An antibody Fv against a ParB/RepB/Spo0J family partition protein

The starting design is a 224-residue antibody Fv modelled on a ParB/RepB/Spo0J family partition protein from Gammaproteobacteria, possibly a single domain of it.

Target: MSEEEIAAAFFVSVQVVKQRLRLASVSPALLDIYADDGMSLDQLMAFAVNPDHERQQQVWQAVQRSHNKEPYYIRRLLTE

Starting design: VH: EVQLVESGGGLVQPGGSLRLSCAASGFTISKSIMSWVRQAPGKGLEWVATISPSDGNTYYLDSVKGRFTISRDSSKNTLYLQMNSLRAEDTAVYYCAPDPNTPGAYWGQGTLVTVSS VL: DIQMTQSPSSLSASVGDRVTITCKASQNIIPSVAWYQQKPGKAPKTLIYLANSLQTGVPSRFSGSGSGTDFTLTISSLQPEDFATYFCLQDLISPATFGQGTKVEIK

Predicted starting complex, target first:
Amino acid sequence: MSEEEIAAAFFVSVQVVKQRLRLASVSPALLDIYADDGMSLDQLMAFAVNPDHERQQQVWQAVQRSHNKEPYYIRRLLTE
Amino acid sequence: EVQLVESGGGLVQPGGSLRLSCAASGFTISKSIMSWVRQAPGKGLEWVATISPSDGNTYYLDSVKGRFTISRDSSKNTLYLQMNSLRAEDTAVYYCAPDPNTPGAYWGQGTLVTVSS
Amino acid sequence: DIQMTQSPSSLSASVGDRVTITCKASQNIIPSVAWYQQKPGKAPKTLIYLANSLQTGVPSRFSGSGSGTDFTLTISSLQPEDFATYFCLQDLISPATFGQGTKVEIK
């Protein structure tokens, strides 16, 4: 079933479906931080580009000590 | 074409103040991590201050913390460094620069600050 | 704070030589390391970001590598315009810190 077919079946946009499927790849530890308002949604979505949970947590710890916490930088650290 | 132009440097006595400006064209300062980096004559590069675009958080070199304030004015597309309580060791060329991950990642030409009796 | 120790502090080389400059971080870091070129009287120019990514407009003879604590800038065939001072920067952990610089001179 395509993303478009899922969106239609649940009466949501294809974009919402894509976001929710990507969040399945995010470490539960980071989801807990988001749930406690420890990061923005845009930051959380940036972690989804790399499903390696150990790498995600490593990048989160580094970013906490950084002057650059922007979603684009998180994505760059995860894909380079 | 991206251009960053620093201004406001000059000769000032210890304890004095200066305000540096960095005017940008072809580049939106408010959407980027922006930093001031300085270079004492004949010396290496030293990071001084950074401002974050999303939340406006600021970060400083310990030796300038409490004396320098980084800020920006989005309507003028300009970055600032307010320098108070200047010391001889603050003598340097001051550059403004986006983070190195920005496409085209150019620095301005620098503005000289001399702190001398 | 993370110290970046750059070596050598200077080197002499001829046009066509392969030049290697190293930078060592005082602790393991995710490789968010940039390399800059600076000519006398000029502002620095970004060459490499994220340890190994070539910045727009930079010739392909420049390359970067490294992970952990050890990072390298290589110039595969030195050109006359490459005689300059080179700096590394770690921009991951605040405060961002530069290496001391390496001056590349004509032999």

All structures and binding changes here are computed, not measured in the laboratory. Binder residues carry VH or VL and are numbered sequentially along each chain; unprefixed residues belong to the target.

The Fv straddles the Ser66 to Glu70 loop and its flanking helices. VH Thr50 and VH Tyr59 rest against His67, VH Ser52 and VH Ser54 hydrogen-bond to Glu70, and VH Asp99 bonds to Tyr72. VL Leu92 nestles among Ala62, Tyr73 and Leu77, while VL Leu50 lies against Arg76 and Glu80. Each mutant is made from the best design so far, the incumbent.

1. The predicted effect of VH S54N with VL A96L on target engagement is a large reduction. The mutant has no reliable pose, so its contacts are unknown. VH Ser54 bonds to Glu70 and VL Ala96 only grazes His67. Asparagine may misplace the bond, or leucine may crowd the histidine, but the two effects cannot be separated. Neither mutation is kept.

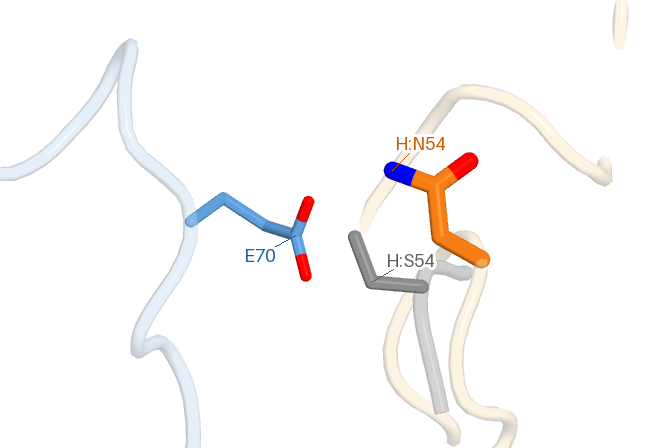
VH S54N near target Glu70, overlaid on the earlier pose, with the old side chain gray, the new one orange and the target blue. Only one of the repeated predictions is pictured each time, with dashes for its possible hydrogen bonds; the text follows the consensus of the predictions, so the two can differ.

2. VL L50D leaves the Fv a far weaker predicted binder, with no dependable placement. The leucine it replaces lies against Arg76 and Glu80. Aspartate could in principle pair with the arginine, but it probably sacrifices nonpolar contact and brings a like charge near the glutamate. Leucine stays.

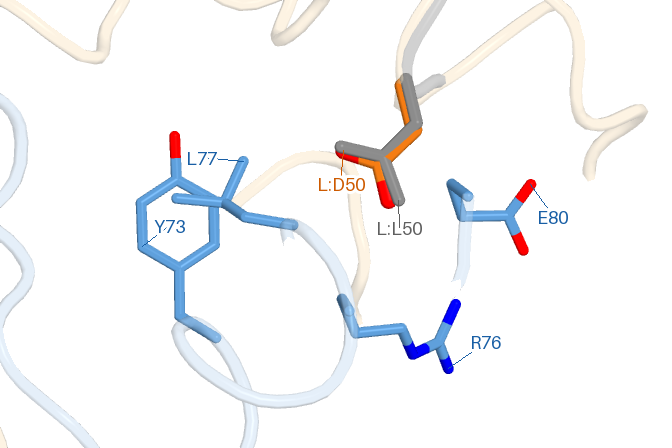
VL L50D overlaid on the earlier pose, with target Tyr73, Arg76, Leu77 and Glu80.

3. Swapped into the incumbent, VH Y59K and VH D99N severely impair modelled binding. The first removes an aromatic ring from His67, and the second neutralizes the hydrogen-bond partner of Tyr72. Either could matter, and the complex is too uncertain to show new contacts. Both are dropped.

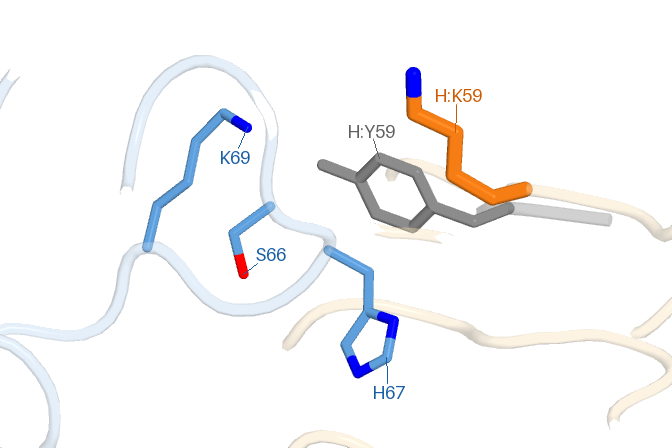
VH Y59K overlaid on the earlier pose, with target Ser66, His67 and Lys69.

4. Against the incumbent, VH S54I with VL D91M is predicted to lose heavily on binding. Isoleucine lacks the hydroxyl that bonds to Glu70. The bond between VL Asp91 and Tyr73 involves backbone, so the cost of methionine is less evident, and no trustworthy pose emerges to clarify it. The incumbent stands.

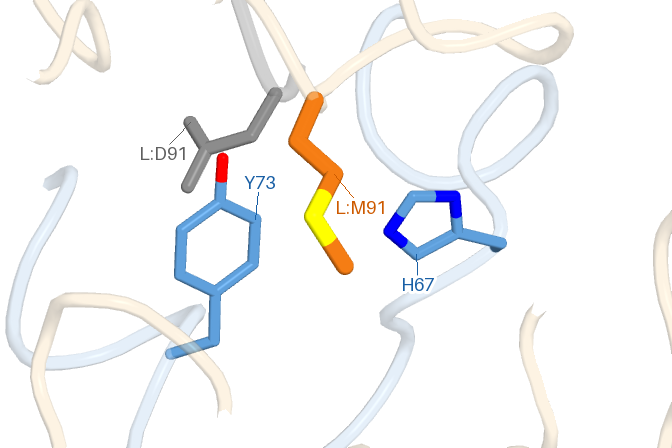
VL D91M overlaid on the earlier pose, with target His67 and Tyr73.

5. With VL I30L and VL S32D, computed target engagement falls far below the incumbent's, and the placement becomes uncertain. VL Ile30 touches Gln58 and Val59, while VL Ser32 sits against Tyr73 and hydrogen-bonds to it. Altered branching may spoil the first fit, or a carboxylate may be costly to bury beside the ring. Neither is retained.

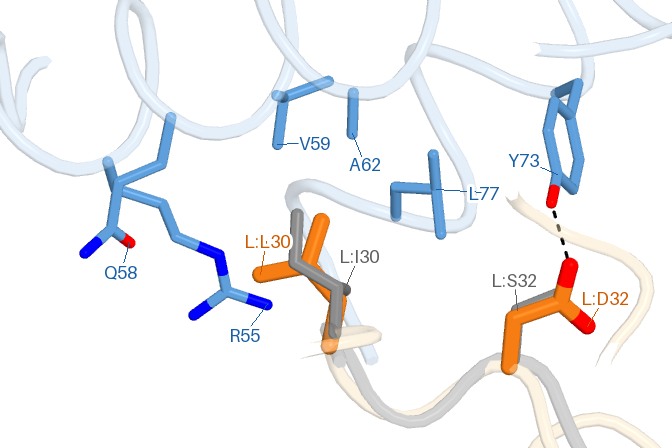
VL I30L and VL S32D, with target residues including Gln58, Val59 and Tyr73.

6. VL L50E and VL L92H leave a much weaker binder in the prediction, without a settled pose. Both exchange leucine for a polar residue, one beside Arg76 and Glu80, the other on Ala62, Tyr73 and Leu77. Loss of nonpolar packing is a plausible cause, though neither site can be blamed alone. Both leucines remain.

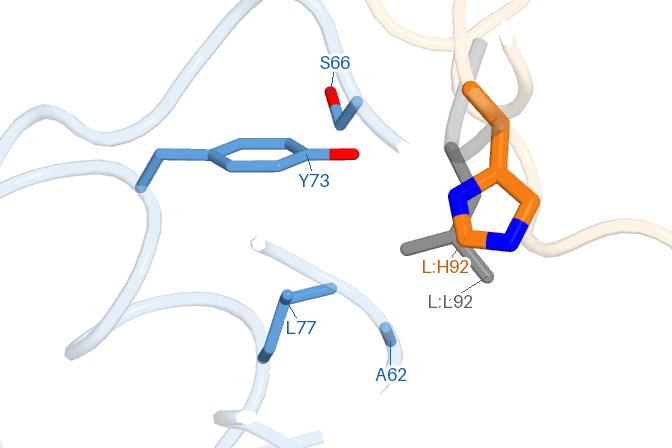
VL L92H with target Ala62, Ser66, Tyr73 and Leu77.

7. Introduced together, VH S52R and VL L50I sharply impair predicted binding. A long cation replaces a small hydrogen-bond donor to Glu70, and a β-branched residue replaces the leucine on Arg76 and Glu80. Poor shape may outweigh any charge attraction, but there is no reliable structure to confirm this. The pair is discarded.

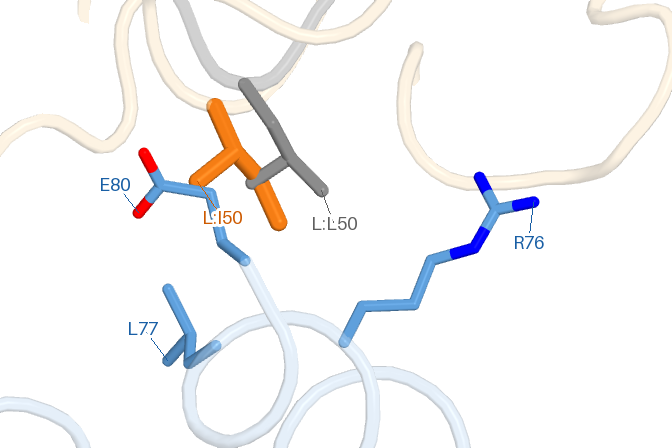
VL L50I with target Arg76, Leu77 and Glu80.

8. Against the incumbent, VL P31I likely wins on computed binding. Proline makes no consistent contact, whereas isoleucine reaches Arg76 and Glu80, and VL Ser53 gains a hydrogen bond to Arg76. The added packing, perhaps helped by a freer backbone, appears to outweigh the losses: VH Ile33 and VH Ser52 release Glu70, and VL Ile30 leaves Val59. This mutant becomes the incumbent.

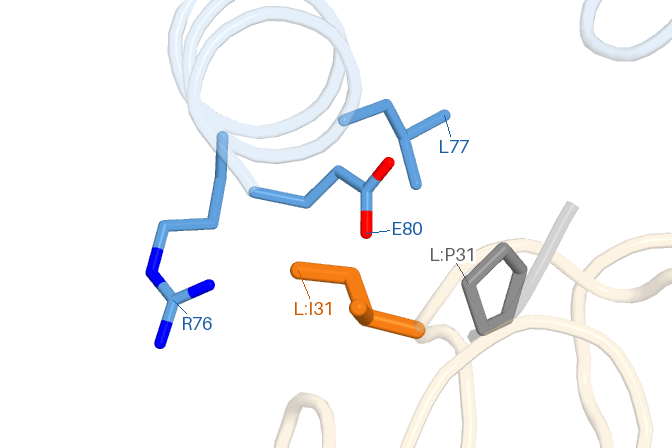
VL P31I with target Arg76, Leu77 and Glu80.

9. The effect of VL I31T with VL L50V is reduced engagement in the model. VL Thr31 merely brushes Leu77 where isoleucine covers Arg76 and Glu80, and VL Val50 keeps Arg76 but loses Tyr73. Both side chains seem too short, and a regained backbone hydrogen bond between VL Asp91 and Tyr73 does not compensate. The incumbent is unchanged.

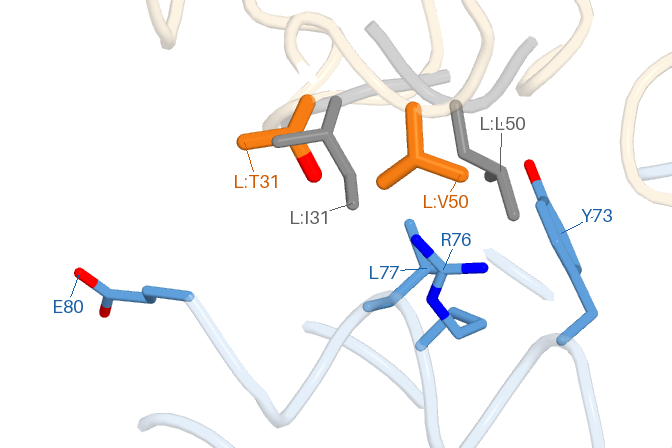
VL I31T and VL L50V with target Tyr73, Arg76, Leu77 and Glu80.

10. VL L92I leaves the Fv a far weaker predicted binder. Isoleucine preserves the Ala62 contact and the backbone hydrogen bond to Ser66, but it touches Leu77 in place of Tyr73, and VL Ile93 slips off Ala62. The site apparently reads shape as well as hydrophobicity, although these modest shifts do not fully explain so large a loss. Leucine is kept.

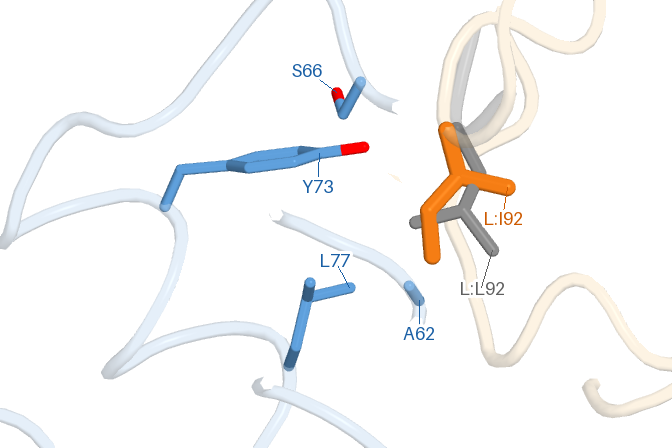
VL L92I with target Ala62, Ser66, Tyr73 and Leu77.

11. Swapped into the incumbent, VH S54H and VL N52R boost modelled binding. VH Ser54 by now only skims Glu70, whereas the longer histidine hydrogen-bonds to it and leans on Lys69. At VL 52, a hydrogen bond to Arg76 gives way to a salt bridge with Glu80. Better reach to either glutamate could account for the gain, and both mutations are carried forward.

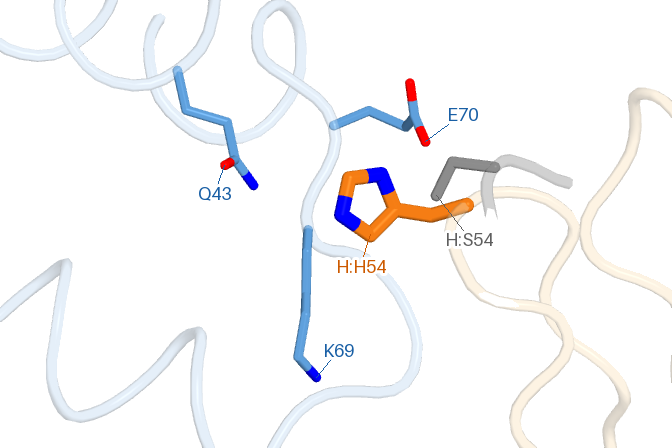
VH S54H with target Gln43, Lys69 and Glu70.

12. Against the new incumbent, VH N101E with VL L92P is expected to lose on binding by a wide margin. VH Asn101 rests on Tyr72 and bonds to it, while glutamate makes only glancing contacts. Proline abandons Ala62, Ser66 and Leu77 for His67 and Asn68, retaining Tyr73. New hydrogen bonds form to His67 and Arg65, but VH His54 loses Lys69 and VL Ile93 loses Ala62. The new bonds seem a poor exchange for the hold on the helices, and neither mutation is adopted.

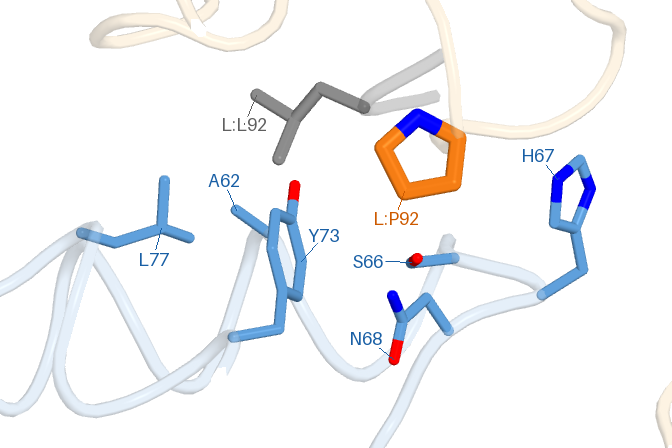
VL L92P with target Ala62, Ser66, His67, Asn68, Tyr73 and Leu77.

13. With VH I33L, predicted target engagement is comparable to the incumbent's. Leucine keeps Asn68 but gives up His67. Nearby, VH Pro53 gains Glu70, and VH Asn101 trades its Tyr72 bond for contacts with Tyr73 and Arg76, while VH His54 loses Lys69 and VL Leu50 loses Tyr73. Gains and losses appear to cancel, and isoleucine stays.

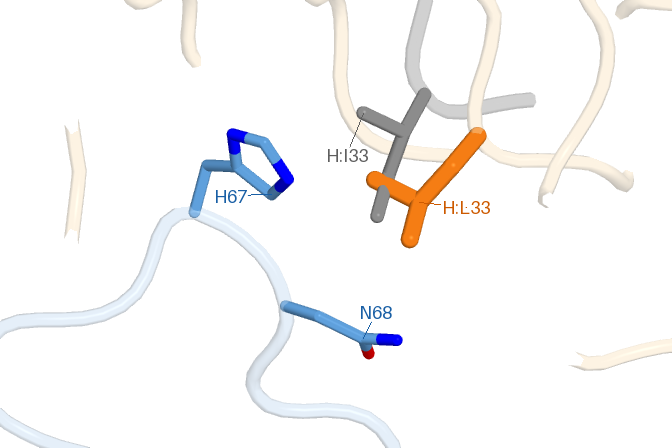
VH I33L with target His67 and Asn68.

14. VH D99Y and VH N101H leave the Fv a stronger predicted binder. VH Asp99 scarcely reaches Asn68 and Tyr72 in the incumbent, whereas tyrosine lies against Asn68 and hydrogen-bonds to it. Histidine preserves the bond to Tyr72 and shifts its packing to Tyr73. Together the polar rings seem to repay the loss of contacts from VL Ser53 to Arg76, VL Leu92 to Tyr73 and VL Ile93 to Ala62. Both join the incumbent.

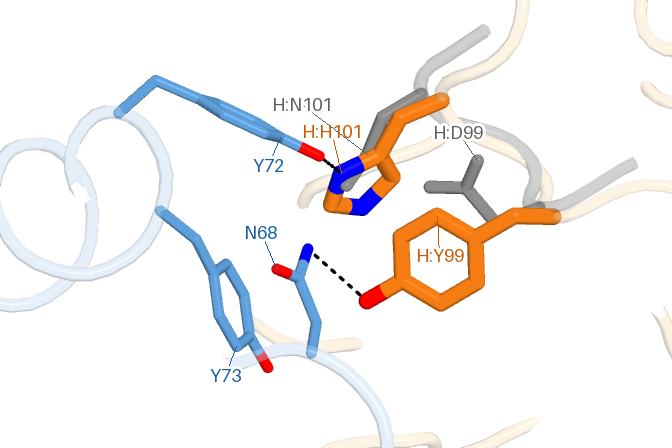
VH D99Y and VH N101H with target Asn68, Tyr72 and Tyr73.

15. Placed in the incumbent, VH T50I and VL I30S greatly impair computed binding, and no credible pose remains. VH Thr50 abuts His67, and VL Ile30 now lies on Leu77 and Glu80. The larger residue may crowd the histidine, or serine may strip away useful packing. Neither is kept.

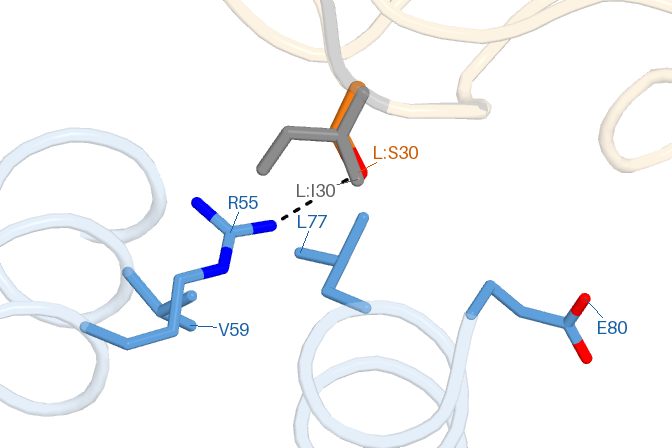
VL I30S with target Arg55, Val59, Leu77 and Glu80.

The best design overall is mutant 14, which carries VH S54H, VH D99Y, VH N101H, VL P31I and VL N52R. It is predicted to bind far better than the starting design, with a confidently modelled interface.

Final design: VH: EVQLVESGGGLVQPGGSLRLSCAASGFTISKSIMSWVRQAPGKGLEWVATISPHDGNTYYLDSVKGRFTISRDSSKNTLYLQMNSLRAEDTAVYYCAPYPHTPGAYWGQGTLVTVSS VL: DIQMTQSPSSLSASVGDRVTITCKASQNIIISVAWYQQKPGKAPKTLIYLARSLQTGVPSRFSGSGSGTDFTLTISSLQPEDFATYFCLQDLISPATFGQGTKVEIK

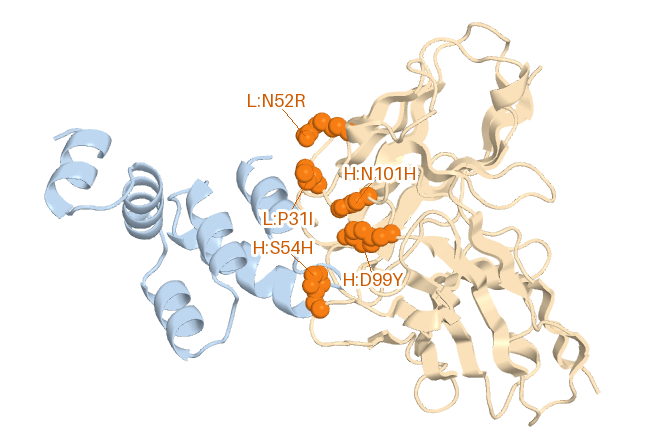
The final complex, with the target pale blue, the binder pale orange and side chains that differ from the start as orange spheres.

Along the target's helices and terminal Glu80, the predictions favor well-fitted aliphatic side chains. Single mutations support VL Leu92 against Ala62 and Leu77, VL Leu50 against Tyr73 and Arg76, and VL Ile31 against Glu80. VL Ile30 extends this surface, while VL Ser32 hydrogen-bonds to Tyr73 and VL Ser94 pairs backbones with Arg65. In the loop, His67 is enclosed by VH Ile33, VH Trp47, VH Thr50 and VH Tyr59, with VH Ser52 bonding to its backbone; leucine serves about equally at VH 33.

Around this core, the predictions favor side chains long enough to reach polar partners: VH His54 for Glu70, VL Arg52 for Glu80, VH Tyr99 for Asn68 and VH His101 for Tyr72, each supported only as half of a pair. They disfavor an acid at VL 50 and even a change of branching at VL 92. Less certainly, because the mutations come in pairs, they also disfavor small polar residues at VL 30 and VL 31, acids at VL 32 and VH 101, and added bulk at VH 50 and VH 52.